Interviewer: What chemical problem does this site pose?

Designer: The target, a ClpA/ClpB-like protein from Microbacterium, presents a largely helical surface where hydrophobic side chains lie among acids and bases. A binder has to cover the greasy parts while satisfying the polar groups beside them. The structures here are models, so every effect on binding is a prediction, not a measurement.

Interviewer: The target sequence is: MESIARFRSTMTTAGRVAATEKSPVSAEHVAFALASESAAEHPVAGRVREYGDLRGWGSGDERRGLAERIGLRRRPACEPTLQREIERAAAGGDPDVRAVLRSMHRRGELVDLSEFVSASGLDLAGWLGADDD

The starting nanobody is: QVQLVESGGALVQPGGSLRLSCAASGFTGPIKIVRWYRQAPGKEREWVAGMRTDSGLASYEDSVKGRFTISRDDARNTVYLQMNSLKPEDTAVYYCNVDTYEDYWGQGTQVTVSS

Backbone model:
Amino acid sequence: MESIARFRSTMTTAGRVAATEKSPVSAEHVAFALASESAAEHPVAGRVREYGDLRGWGSGDERRGLAERIGLRRRPACEPTLQREIERAAAGGDPDVRAVLRSMHRRGELVDLSEFVSASGLDLAGWLGADDD
Amino acid sequence: QVQLVESGGALVQPGGSLRLSCAASGFTGPIKIVRWYRQAPGKEREWVAGMRTDSGLASYEDSVKGRFTISRDDARNTVYLQMNSLKPEDTAVYYCNVDTYEDYWGQGTQVTVSS
Repeated sequence: MESIARFRSTMTTAGRVAATEKSPVSAEHVAFALASESAAEHPVAGRVREYGDLRGWGSGDERRGLAERIGLRRRPACEPTLQREIERAAAGGDPDVRAVLRSMHRRGELVDLSEFVSASGLDLAGWLGADDD
Repeated sequence: QVQLVESGGALVQPGGSLRLSCAASGFTGPIKIVRWYRQAPGKEREWVAGMRTDSGLASYEDSVKGRFTISRDDARNTVYLQMNSLKPEDTAVYYCNVDTYEDYWGQGTQVTVSS
């Protein structure tokens, strides 16, 4: 039950990020959203946040004082590969953002983020495999 | 007074190179991130590159990776965008932007890539 609420919250955040750049929701947007929601300091999550900060992803919600224009716009659809993995996770029971991202990583949808993280000697896959609770 | 002034835009042929400059002044706080954006005719403004000022750590949009390089001259408080192997798809007005004043946009500089 709690995992479904977390999943929805993460996907809502990812959707807002994608909307600021007028793009479909990507696995990278979801990874940034997950990293931004982490309660504990994790070096990989910090690096993922930095990746998004360089892209201007970190400040969208507070500047949405013009949110009426954006609120009139449909939330962006997910990229097809991401959408399929979300649907598969939902069909299997409680969806888990980390499981979706692990699958997207295996499919090569997080290569640029993974390379950015690896440049600091860190491992994206390790963070995605970690159990937070 | 806060100012962001972009310059260096020109008309070039495909395969050509340009270097854009962003001069920032009048900022009261530290600028930690500088970003380049572009807006093609009839399209929304899109992110091109970003760089941290303290480390030089940079990231690039996929379509410009390997062709564009963001850099900085600390002594002059100036950020550059080196653009190589230019394509017609790179035609746009280019803007710089800083984390401290993310809603502030200058006039930009026009880059046109055409034969």

With each chain numbered sequentially, how do they meet?

Designer: The binder's Ile33, Trp47, Leu57 and Ser59 surround target Leu54. Its Arg35 and Trp47 hydrogen-bond to the target backbone, and salt bridges flank this patch.

Interviewer: What does the mutant p.Arg35Lys + p.Ser59Tyr do?

Designer: It is predicted to be severely damaging, with no reliable pose. Arg35 in CDR1 hydrogen-bonds to the backbone of target Asp53, and Ser59 in CDR2 to target Arg55. Lysine keeps the charge but has less reach, while tyrosine may crowd the interface. Either could be responsible.

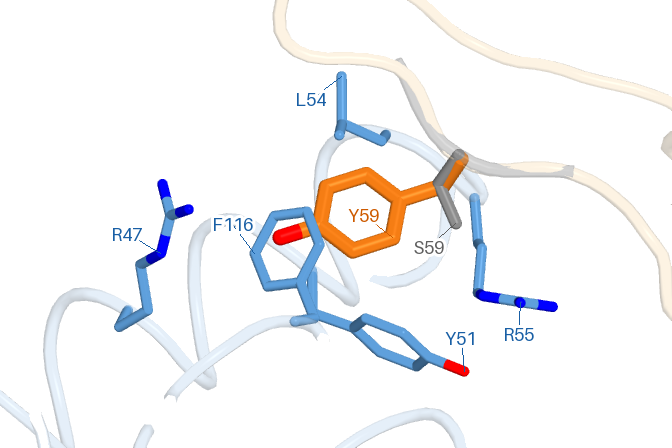
The p.Ser59Tyr replacement overlaid on the earlier pose near target Tyr51, Leu54 and Arg55, with the old side chain gray, the new one orange and target residues blue. Each close-up shows one of several predicted models, with close polar atoms joined by dashes; a bond that most other predictions lack is treated as absent in the text.

Interviewer: And p.Gly50Leu + p.Asp99Asn?

Designer: This pair is also predicted to be very damaging, and no dependable complex emerges. Gly50 in CDR2 only grazes target Leu54, while Asp99 in CDR3 has no stable contact. Leucine may fill space the target needs.

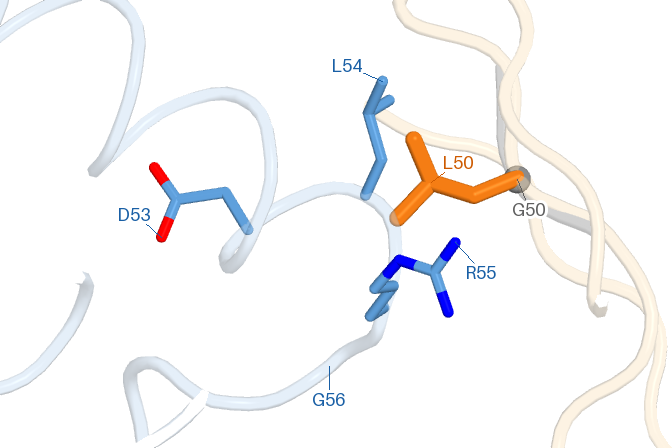
The p.Gly50Leu replacement overlaid on the earlier pose beside target Asp53, Leu54 and Arg55.

Interviewer: How about p.Leu57Tyr + p.Ala58Pro in CDR2?

Designer: The prediction is heavily damaging, with the binding mode uncertain. Leu57 rests against target Arg47, Leu54 and Phe116, and Ala58 brushes the latter two. A bulky ring may fit poorly, or proline may distort the backbone.

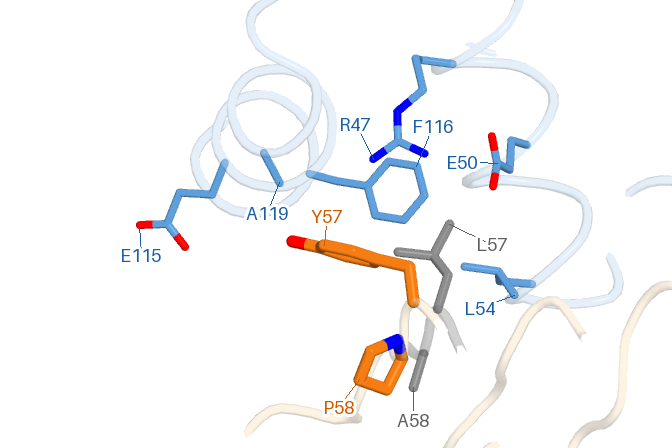
The p.Leu57Tyr + p.Ala58Pro replacements near target Arg47, Leu54 and Phe116.

Interviewer: What about p.Leu57Phe + p.Asp103Gln?

Designer: That is predicted to be damaging, again without a trustworthy pose. Glutamine cannot keep the salt bridge from Asp103 in CDR3 to target Arg63. Phenylalanine, like tyrosine, may be too large for position 57, though neither appears alone.

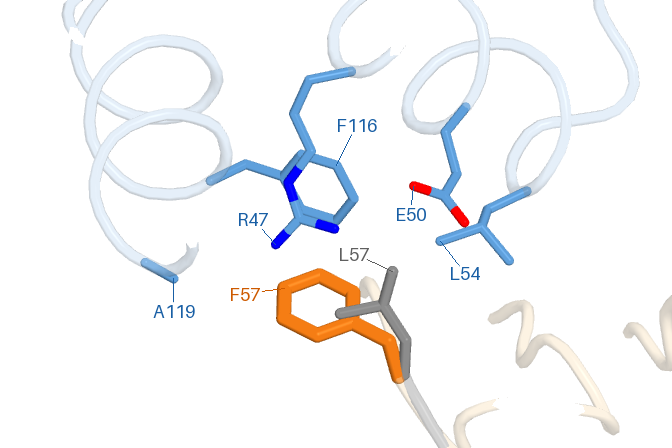
The p.Leu57Phe replacement overlaid on the earlier pose near target Arg47, Leu54 and Phe116.

Interviewer: How does p.Ser59Phe + p.Glu102Tyr fare?

Designer: It is predicted to be damaging, and its placement is unresolved. Phenylalanine lacks the hydroxyl that binder Ser59 offers target Arg55. Glu102 in CDR3 hydrogen-bonds to the target's own Ser59 and pairs with its Arg63, a salt bridge tyrosine cannot make.

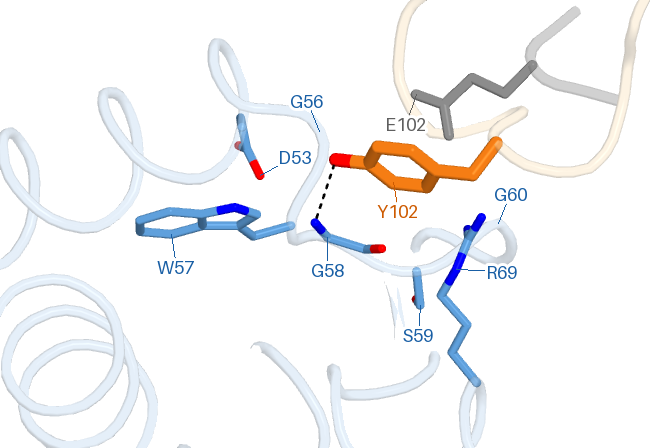
The p.Glu102Tyr replacement near target Gly56, Trp57 and Ser59.

Interviewer: What happens with p.Leu57Ile + p.Asp103Asn?

Designer: This mutant is predicted to be advantageous and becomes the best design so far. Ile57 keeps only the packing against target Phe116. Asn103 gives up the salt bridge to target Arg63 and hydrogen-bonds to target Ser59, which binder Glu102 releases. Branched isoleucine may fit better, or the neutral amide may suit this loop.

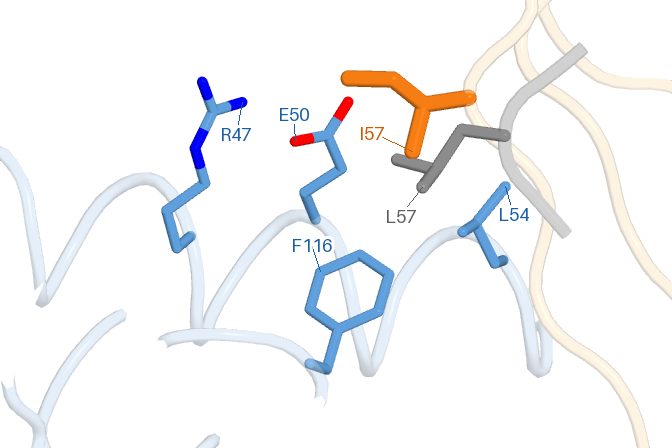
The p.Leu57Ile replacement near target Arg47, Leu54 and Phe116.

Interviewer: From there, p.Ile57Val + p.Asn103Phe?

Designer: The pair is predicted to be tolerated, with no real gain, so it is not kept. Val57 still meets target Phe116. Phe103 trades the hydrogen bond for packing on target Glu62, Arg63 and Leu66, perhaps an even exchange.

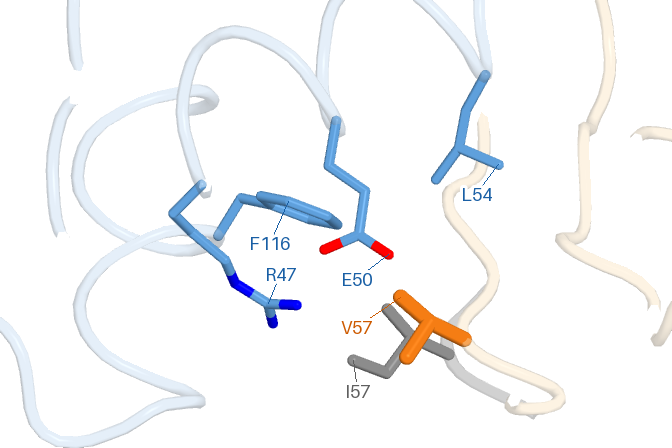
The p.Ile57Val replacement near target Leu54 and Phe116.

Interviewer: What do p.Ala58Thr + p.Asp99Glu bring?

Designer: They are predicted to be advantageous, and both carry forward. Position 58 still just brushes target Leu54 and Phe116, and position 99 target Ser59, while binder Arg35 stops packing on target Gly56. These contacts do not explain the gain.

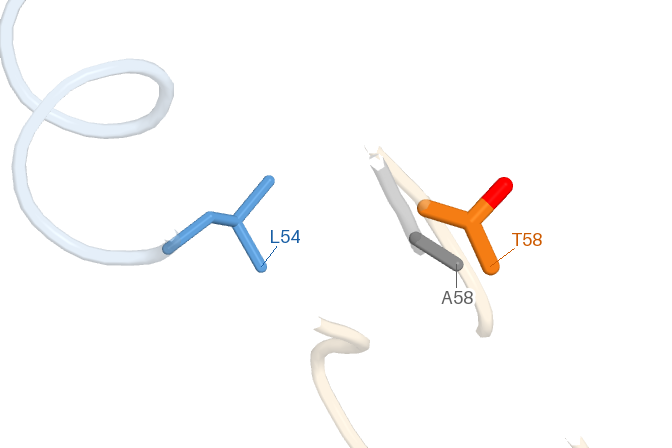
The p.Ala58Thr replacement beside target Leu54.

Interviewer: And p.Ser59Phe + p.Asn103Ser?

Designer: Against the best design so far, it is predicted to be damaging. Phe59 reaches target Tyr51, Asp112 and Phe116 but abandons Leu54 and the hydrogen bond to Arg55. Ser103 holds no lasting contact. Binder Arg52 gains a salt bridge to target Asp53, which apparently cannot offset the lost hydrogen bonds.

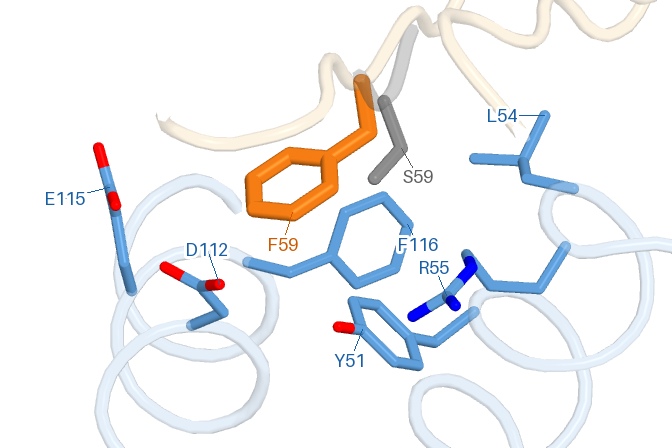
The p.Ser59Phe replacement among target Tyr51, Arg55, Asp112 and Phe116.

Interviewer: What about p.Ile33Glu + p.Arg35Gly in CDR1?

Designer: A strongly damaging effect is predicted, with no credible pose. Ile33 covers target Asp53 and Leu54, and Arg35 by now hydrogen-bonds to the backbone of both. Glutamate would put an acid beside an acid, and glycine removes the donor side chain.

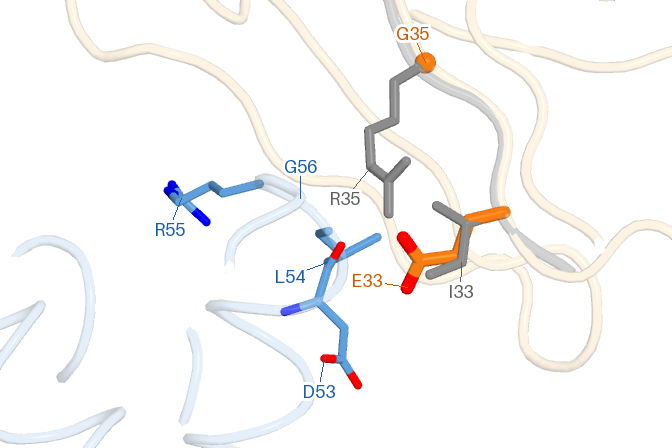
The p.Ile33Glu + p.Arg35Gly replacements overlaid on the earlier pose at target Asp53 and Leu54.

Interviewer: How does p.Arg35His + p.Gly50Trp compare?

Designer: It is predicted to be severely damaging, leaving the docking uncertain. Histidine is probably too short for Arg35's backbone bonds, and tryptophan may obstruct the close approach of target Leu54 that Gly50 allows.

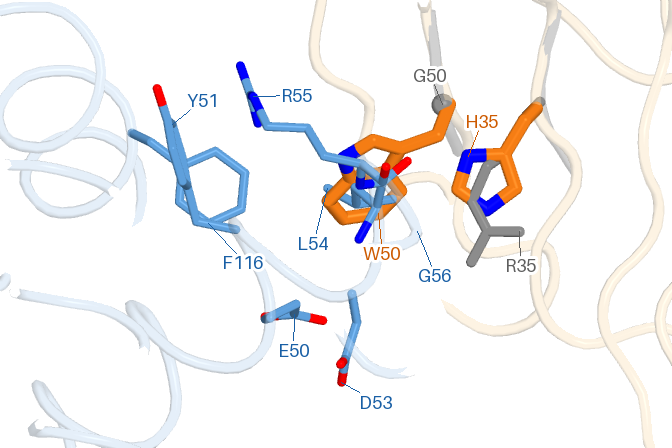
The p.Arg35His + p.Gly50Trp replacements overlaid on the earlier pose near target Asp53, Leu54 and Arg55.

Interviewer: And p.Ile57Leu + p.Ser59Thr?

Designer: These conservative replacements are predicted to be damaging. Leu57 spreads over target Arg47, Glu50 and Leu54 as well as Phe116, so wider contact is no guarantee. Thr59 keeps serine's packing but loses the hydrogen bond to target Arg55, suggesting that the hydroxyl's placement matters.

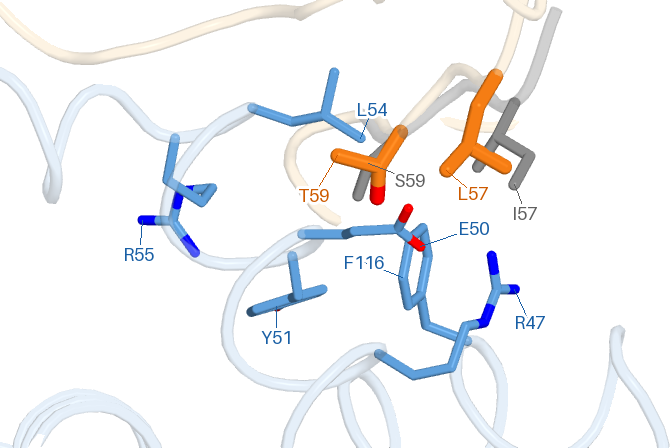
The p.Ile57Leu + p.Ser59Thr replacements near target Leu54, Arg55 and Phe116.

Interviewer: What comes of p.Asp54Ser + p.Tyr101Asp?

Designer: The mutant is predicted to be advantageous and is now the best design so far. Neither binder position, 54 in CDR2 or 101 in CDR3, contacts the target consistently before or after. However, binder Arg52 gains a salt bridge to target Asp53. Removing a nearby acid may free that arginine, though the two replacements cannot be separated.

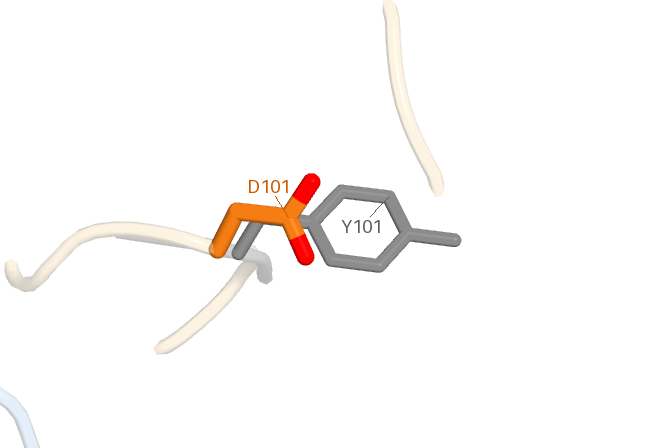
The p.Tyr101Asp replacement, with no target residue close enough to draw.

Interviewer: What about p.Ile33Ala + p.Gly50Tyr?

Designer: This is predicted to be highly damaging, and no convincing pose forms. Alanine would cover less of target Asp53 and Leu54 than Ile33 does, while tyrosine may crowd Leu54 where glycine leaves room.

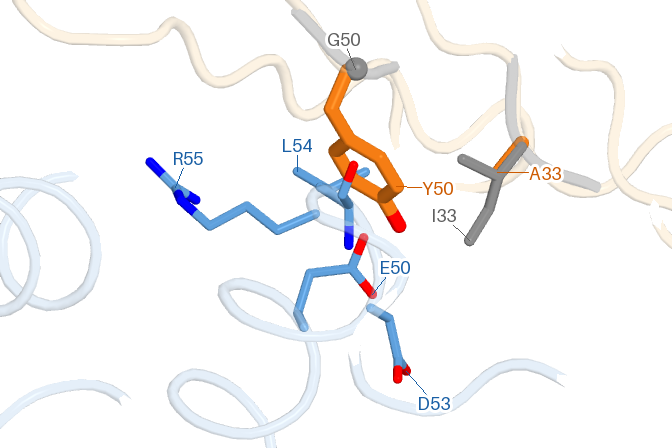
The p.Gly50Tyr + p.Ile33Ala replacements overlaid on the earlier pose near target Asp53 and Leu54.

Interviewer: How does p.Arg52His + p.Thr58Ile do?

Designer: It is predicted to be damaging. Arg52 in CDR2 bridges target Glu50 and Asp53, whereas the shorter, mostly neutral histidine merely skims Glu50 and Leu54. Position 58 stays marginal, so the lost charge pairing is the likelier cause.

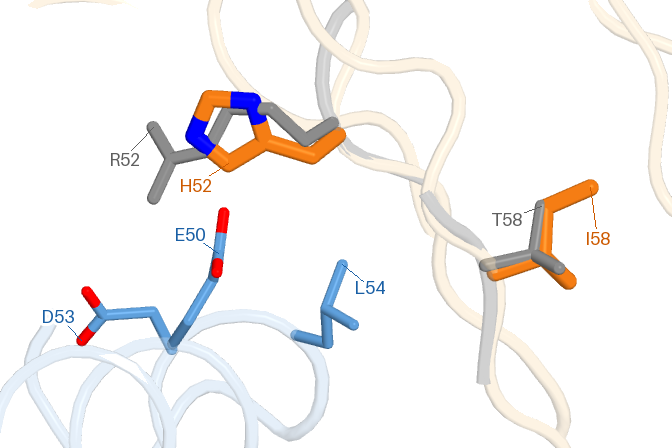
The p.Arg52His + p.Thr58Ile replacements near target Glu50, Asp53 and Leu54.

Interviewer: And p.Gly50Ser + p.Thr58Lys?

Designer: The predicted effect is very damaging. Ser50 packs against target Leu54 and hydrogen-bonds to its backbone, while Lys58 only grazes target Phe116. But binder Trp47 loses its packing on Leu54, and binder Ser59 lets go of target Arg55 and Phe116. Even a small side chain at position 50 may displace its neighbours, although lysine could contribute.

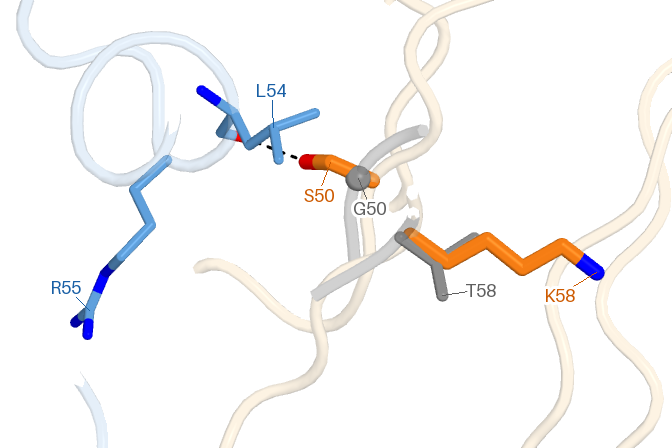
The p.Gly50Ser + p.Thr58Lys replacements near target Leu54 and Arg55.

Interviewer: What does p.Ser59Pro + p.Asn103Lys do?

Designer: It is predicted to be strongly damaging. Pro59 packs on target Tyr51, Leu54 and Phe116 but cannot hydrogen-bond to Arg55. Lys103 bonds to the backbone of target Gly56 instead of to target Ser59. Binder Ile33 and Arg52 also lose packing on target Leu54 and Glu50, respectively, suggesting a wider disturbance.

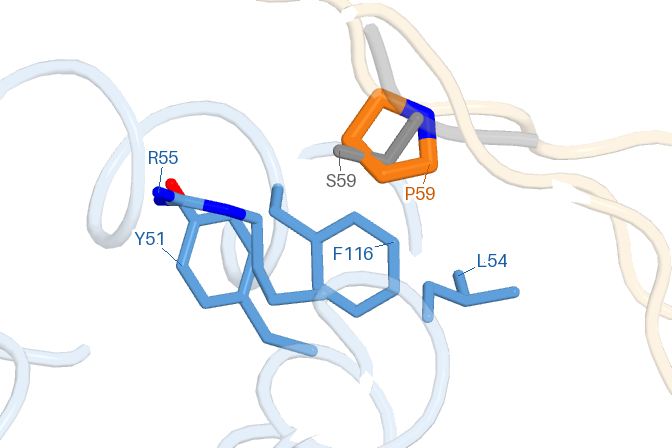
The p.Ser59Pro replacement among target Tyr51, Leu54, Arg55 and Phe116.

Interviewer: Which design comes out best overall?

Designer: The one carrying p.Asp54Ser + p.Leu57Ile + p.Ala58Thr + p.Asp99Glu + p.Tyr101Asp + p.Asp103Asn. It is predicted to be far better than the start, with a confidently modelled interface.

Its sequence is: QVQLVESGGALVQPGGSLRLSCAASGFTGPIKIVRWYRQAPGKEREWVAGMRTSSGITSYEDSVKGRFTISRDDARNTVYLQMNSLKPEDTAVYYCNVETDENYWGQGTQVTVSS

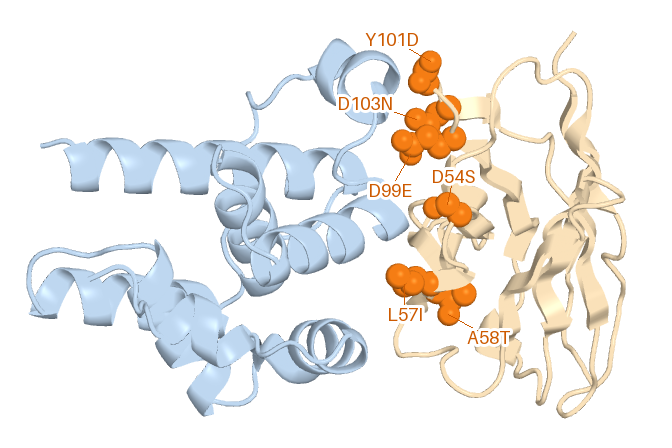
The final complex, with the target pale blue, the binder pale orange and side chains that differ from the start as orange spheres.

Interviewer: So what does this target want from a binder?

Designer: The predictions favor a close fit around target Leu54, with hydrophobic Ile33 and Trp47 against it and Gly50 leaving room. They favor long, basic side chains at binder positions 35 and 52: one arginine for the backbone of target Asp53 and Leu54, another for the acids Glu50 and Asp53. Binder Ser59 supplies a small hydroxyl for target Arg55, and a branched aliphatic residue at 57 meets target Phe116.

At the rim, binder Asn103 hydrogen-bonds to target Ser59, though that position seems more permissive. Framework Glu44 and Lys65 pair with target Lys22 and Asp112, but no mutant probes them.

Since replacements come in pairs, individual effects remain inferences. Still, the predictions argue against any side chain at binder position 50, aromatic rings at 57, replacing Ile33 or Ser59, and shortening either arginine, even when new contacts appear in exchange.